User: The target is a DUF7079 domain-containing protein.

Target sequence: MNAQQLVDERGDLWLALAPLWLDREPSERDYAKMIDVIQQHNMSLKELEWMFRLEMAPVMSRHQLSVASEWRQFDDYKLMKQLVSHNLRLKGWRRKSWALFSSLTTMMVRHRWEALMSRLMVARGEL

Starting minibinder: NEDADEQIMDVILRANVVLDPAIDRYMRYVRGYERRRRARGEDGDSDPEDDAQLRRVTAAFAAFALAVYGKILKELFEVLLAHQ

Here is the predicted structure of the unmutated complex.
Amino acid sequence: MNAQQLVDERGDLWLALAPLWLDREPSERDYAKMIDVIQQHNMSLKELEWMFRLEMAPVMSRHQLSVASEWRQFDDYKLMKQLVSHNLRLKGWRRKSWALFSSLTTMMVRHRWEALMSRLMVARGEL
Amino acid sequence: NEDADEQIMDVILRANVVLDPAIDRYMRYVRGYERRRRARGEDGDSDPEDDAQLRRVTAAFAAFALAVYGKILKELFEVLLAHQ
């Protein structure tokens, strides 16, 4: 998959979910917005889990301690470039390595992810 | 090879599902410790009993994490051998 295909397939999803890594807890309104975007992407819970662990967490975890929420939201193009660059290299043993350590890269925000997935399951009628 | 990659990813995911709750519990403990330390830091020194407990909990968590990663590596090696 090339850079434009990644942007077309994932770009809105990545930007909608990036607030999971801000220094404050998402509100119910924040979660509802994330659910609306997820529902546009016909992804299973397993596919979403790997997207969270492999596509986003390696990039987003590096920004977590230095993120000023105003600055991060204002610089979506920089974030998108970082996500695309990471995901173009997400192949072979690099992909397996990120999967192996994904419990560590997701640890700071996993409670938020679980809250989001619980709400998604309710929205899908699976709870 | 596509089958091997799927099996490798499934082993990793299942192992991570076990590890994640332990990490979450440990992180909640660490945040509690940091909160208590911060409450004391303006007026006093560290609490030796609290610091000793942090070391014990951290050591126990590290031992558990190493055991989980040991099992993951063993399972991954077995998958790789089966797909030579």

All structures and outcomes here are computed predictions, untested by experiment.

The first step is D5→M/D10→L in the binder, whose aspartates form salt bridges with target K96 and K46, respectively. Which way would binding move?

Advisor: Sharply downward, the predictions say. The variant cannot be placed reliably on the target. Losing charge pairing with the lysines may be responsible, though the two substitutions cannot be judged separately.

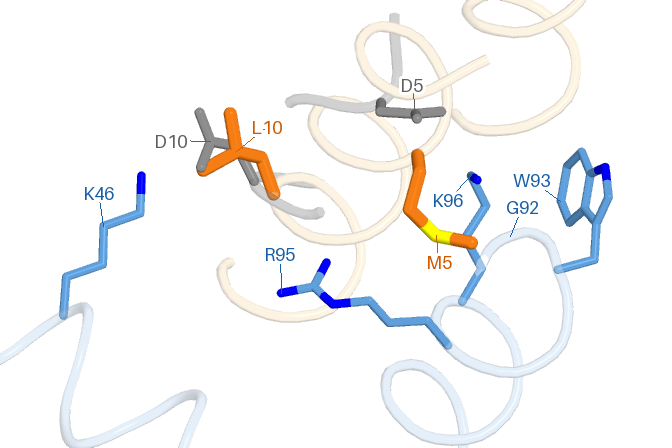
D5→M/D10→L overlaid on the earlier pose near target K46 and K96, with old side chains gray, new ones orange and target residues blue. In every panel, a dashed line is a polar contact in that particular model; the discussion ignores those that don't recur across predictions.

User: Binder N16 hydrogen-bonds to target S102, S103 and the A99 backbone. Is the effect of N16→E on affinity positive, negative or null?

Advisor: Negative, as modelled. E16 pairs with target R53 but loses those hydrogen bonds, and binder D24 loses its salt bridge to target R110. The site probably needs a donor for the backbone carbonyl, which glutamate lacks.

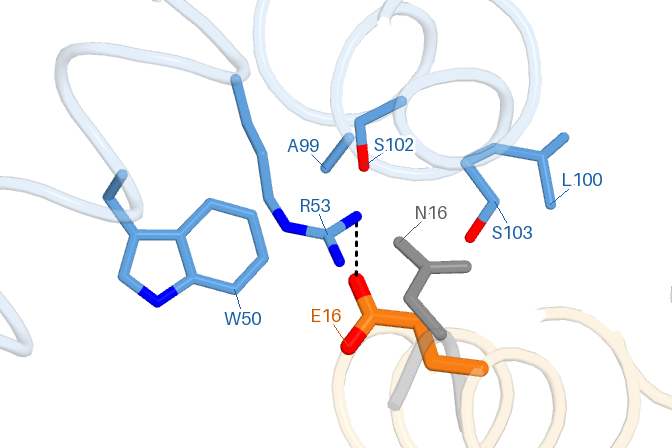
N16→E near target R53, A99, S102 and S103.

User: Binder D20 forms salt bridges with target R53 and R110 and a hydrogen bond with S103, while binder R31 grazes target M107 and M108. What would you anticipate from D20→L/R31→Y?

Advisor: A steep predicted decline, with no dependable bound structure. Leucine would be a poor partner for the arginines, but the tyrosine could also contribute.

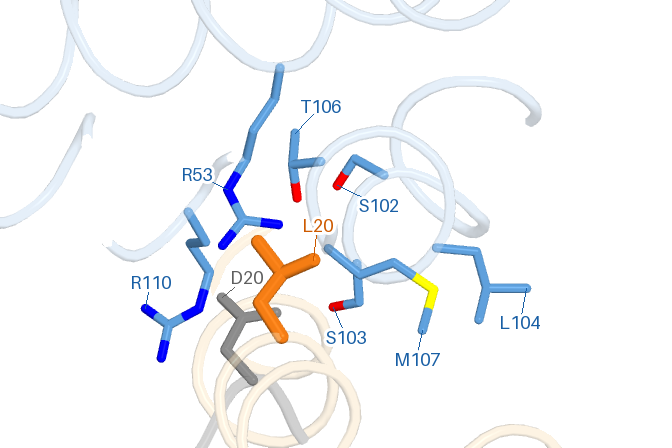
D20→L overlaid on the earlier pose near target R53, S103 and R110.

User: L76, on the binder's second helix, has no lasting target contact. Where would L76→I take binding?

Advisor: Upward, by prediction, so L76→I enters the working design. I76 rests against target W93, suggesting that its different branching fits the indole ring better.

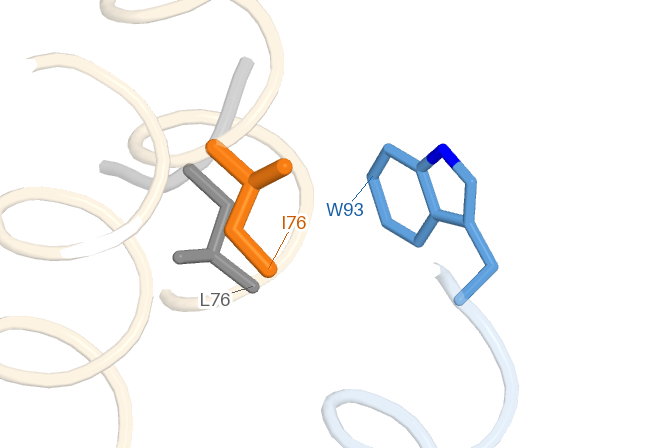
L76→I beside target W93.

User: Binder I23 lies against target S103 and M107, while binder R35 makes no consistent contact. How does I23→A/R35→A affect affinity?

Advisor: The computed effect is strongly positive, and both substitutions are kept. A23 still meets M107, and A35 remains uninvolved. Binder Y26 gains packing against target M107, as do binder D5 and I12 against target K96, although binder M9 loses contacts and D10 its salt bridge. A smaller residue at 23 may let the helix settle differently, but neither substitution is tested alone.

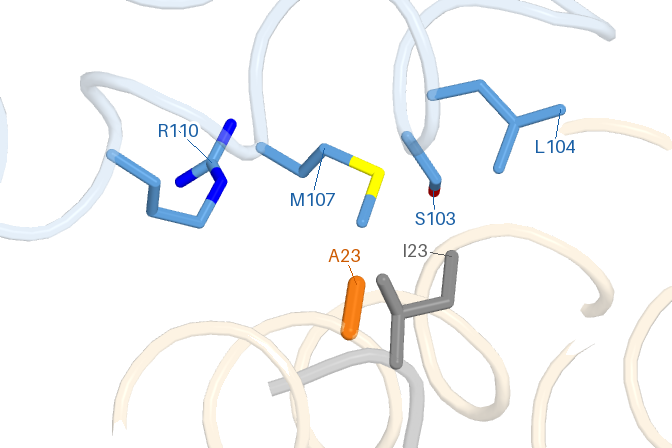
I23→A near target S103 and M107.

User: Binder L19 only brushes target S103. What would you expect from L19→M?

Advisor: A predicted improvement, which the working design keeps. M19 lightly touches target S103 and L104, and binder I72 gains contact with target L100. Yet binder N16 loses its bonds to the serines and D20 its bridge to target R110, so the contacts do not readily explain the gain.

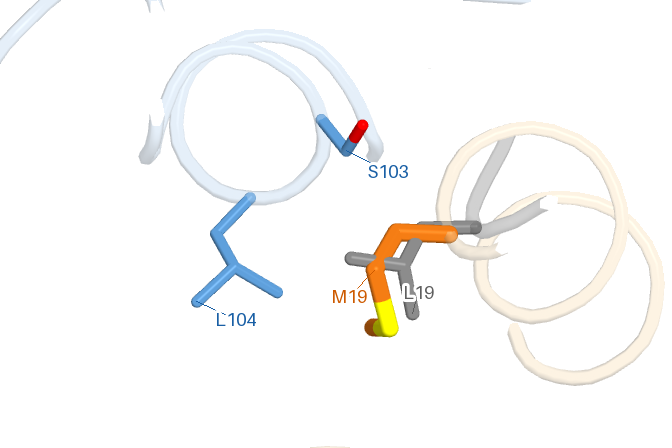
L19→M near target S103 and L104.

User: Binder N16 now hydrogen-bonds just to the target's A99 backbone. Which direction would N16→H move binding?

Advisor: Probably nowhere; the prediction stays about flat, and N16 remains. Histidine keeps that bond, lies against target W50 and R53, and hydrogen-bonds to R53 and S102. Reaching the backbone may matter more than these extra contacts.

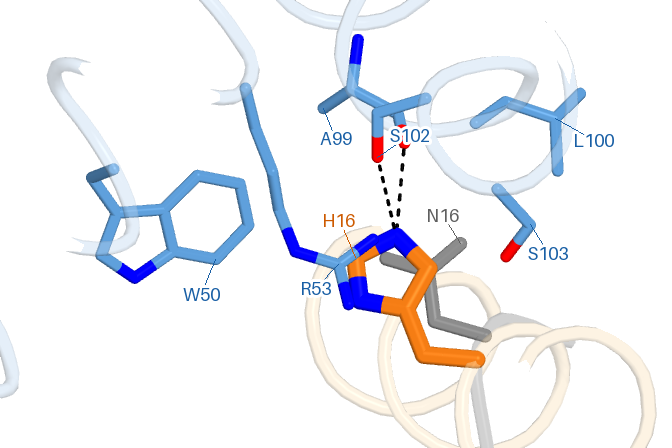
N16→H among target W50, R53, A99 and S102.

User: Binder A23 sits against target M107. Is A23→G positive, negative or null?

Advisor: Roughly null in the predictions, so alanine stays. Glycine only skims target M107 and R110, while binder D20 gains contact with R110 and binder N16 with target S103. These gains may offset the lost methyl group.

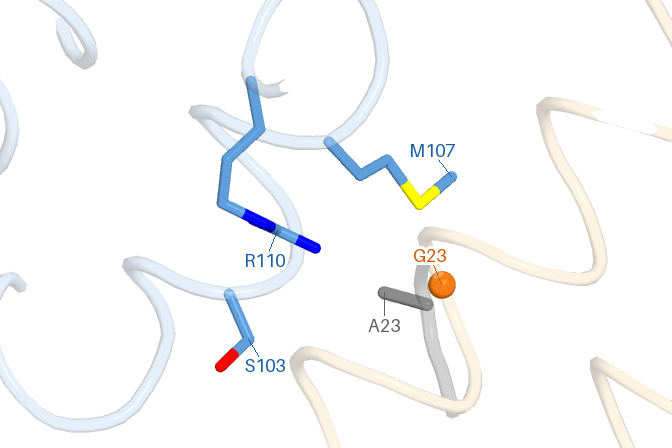
A23→G near target M107 and R110.

User: Binder L13 and L80 lean on target W50 and W93, respectively. What outcome do you anticipate for L13→R/L80→R?

Advisor: Essentially no change in expected binding, and the leucines stay. R13 scarcely reaches W50, and R80 has no stable contact, suggesting that these leucine contacts are dispensable.

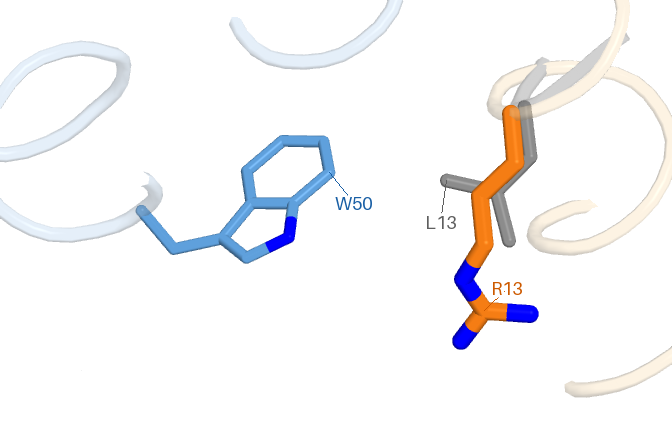
L13→R beside target W50.

User: Binder D20 still pairs with target R53 and hydrogen-bonds to S103. Which way would binding go with D20→P?

Advisor: Far downward, as computed. Proline touches S103 but makes neither polar interaction, and binder I76 loses contact with target W93. The missing carboxylate is a likely cause, and proline may also strain the helix.

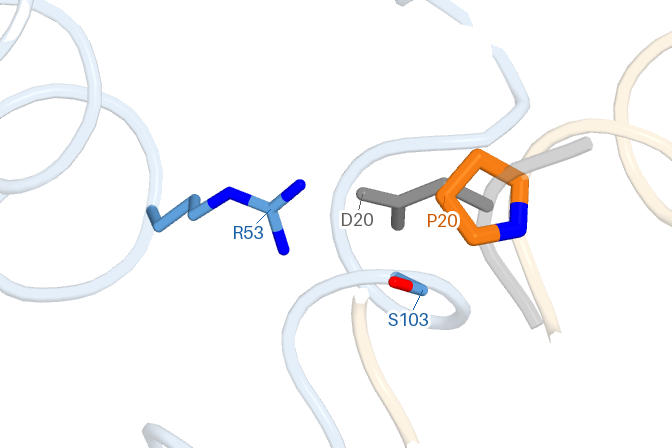
D20→P near target R53 and S103.

User: Binder Y69 nestles against target L100, F101 and L104. What is the effect of Y69→M?

Advisor: Negative for predicted affinity. Methionine retains L100 and F101 but misses L104. Binder N16 and Y26 also lose their contacts with target A99 and M107. The broad ring probably covers this hydrophobic patch better than a flexible chain.

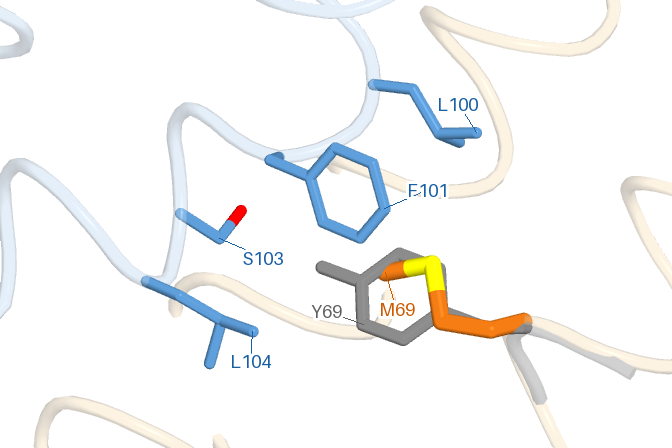
Y69→M near target L100, F101 and L104.

User: Binder I12 fits against target K96, A99 and L100, and binder R31 now touches and hydrogen-bonds to target H111. What would I12→R/R31→M bring?

Advisor: A large decline in modelled binding. R12 loses A99, M31 touches H111 without the hydrogen bond, and binder I8 loses contact with K96. Placing a positive charge in a largely nonpolar site beside a lysine may be costly, though either substitution could be responsible.

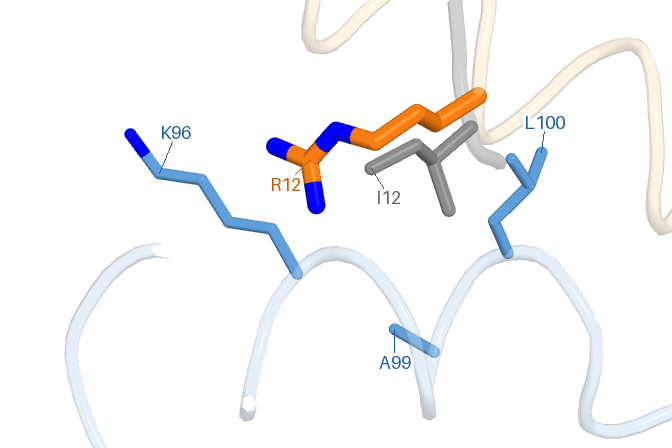
I12→R near target K96, A99 and L100.

User: Binder L54 has no regular partner on the target. Would L54→F move binding?

Advisor: It is predicted to stay about level, so L54 is retained. Phenylalanine finds no partner either, presumably because the position lies outside the interface.

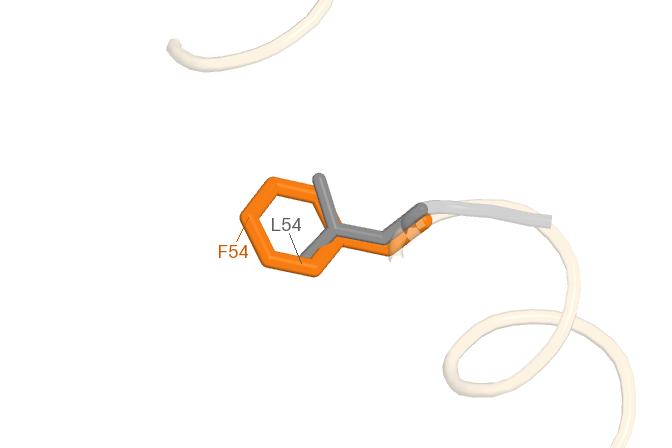
L54→F, with no target residue close enough to draw.

User: Is D20→Y positive, negative or null, given the aspartate's bonds to target R53 and S103?

Advisor: Strongly negative, according to the predictions. Tyrosine lies against target R53, S103 and R110 and hydrogen-bonds to T106 and R110, but the salt bridge is gone. Added contacts apparently cannot replace a compact negative charge here.

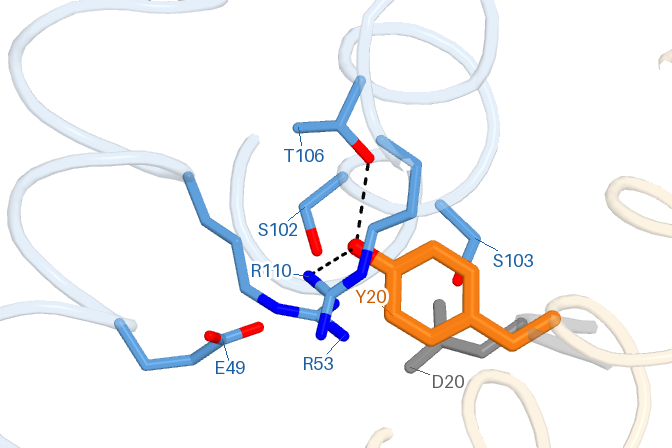
D20→Y among target R53, S103, T106 and R110.

User: Binder A60 makes no sustained target contact. What do you expect of A60→I?

Advisor: Essentially no computed change, and A60 stays. Isoleucine also fails to engage the target, so its extra bulk likely adds nothing to the interface.

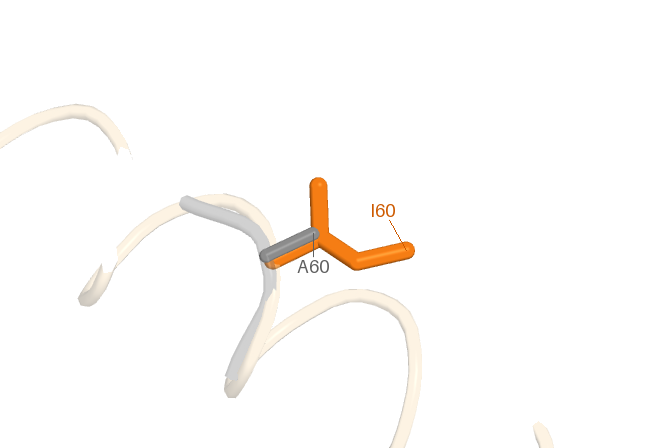
A60→I, with no target residue near enough to show.

User: Binder D20 bonds to target R53 and S103, and binder F61 rests on target L104 and M107. Where would D20→E/F61→L send binding?

Advisor: Downward, in the predictions, so neither is kept. E20 preserves both bonds and touches target R110, whereas L61 loses the phenylalanine's contacts. Lost aromatic packing is a plausible cause, but the longer acid may carry its own cost.

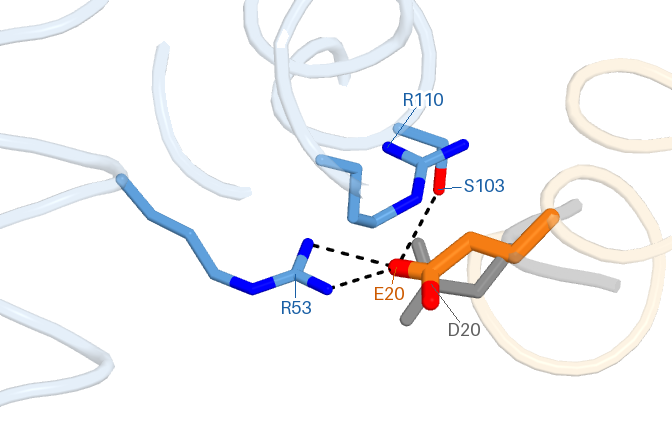
D20→E near target R53, S103 and R110.

User: Which design ranks best overall?

Advisor: The working design with L19→M/I23→A/R35→A/L76→I, which has a confidently modelled interface and is predicted to bind far better than the start.

Its sequence: NEDADEQIMDVILRANVVMDPAADRYMRYVRGYEARRRARGEDGDSDPEDDAQLRRVTAAFAAFALAVYGKILKEIFEVLLAHQ

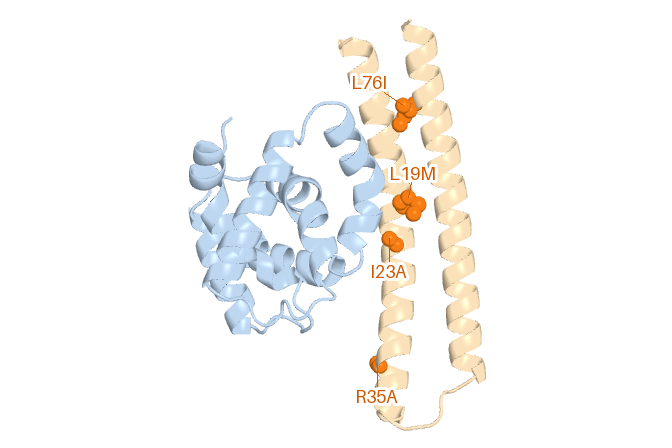
The final complex, with the target pale blue, the binder pale orange and side chains that differ from the start as orange spheres.

User: What does this target want from a binder?

Advisor: On the binder's first helix, the predictions favor aspartate at 20, facing target R53 and S103, and a hydrogen-bond donor at 16, asparagine or histidine, for the target's A99 backbone. Methionine is preferred to leucine at 19, for unclear reasons. Paired substitutions suggest, less firmly, a hydrophobic residue at 12 against target A99 and L100, a small one at 23 beside target M107, and an acid at 5 near target K96.

On the second helix, they favor tyrosine at 69 over target L100, F101 and L104, isoleucine at 76 against target W93, and possibly phenylalanine at 61. Binder positions 13, 54, 60 and 80 tolerate the substitutions tried.

The predictions argue against removing the charge at 20, putting glutamate at 16 or giving up the ring at 69, and more tentatively against arginine at 12.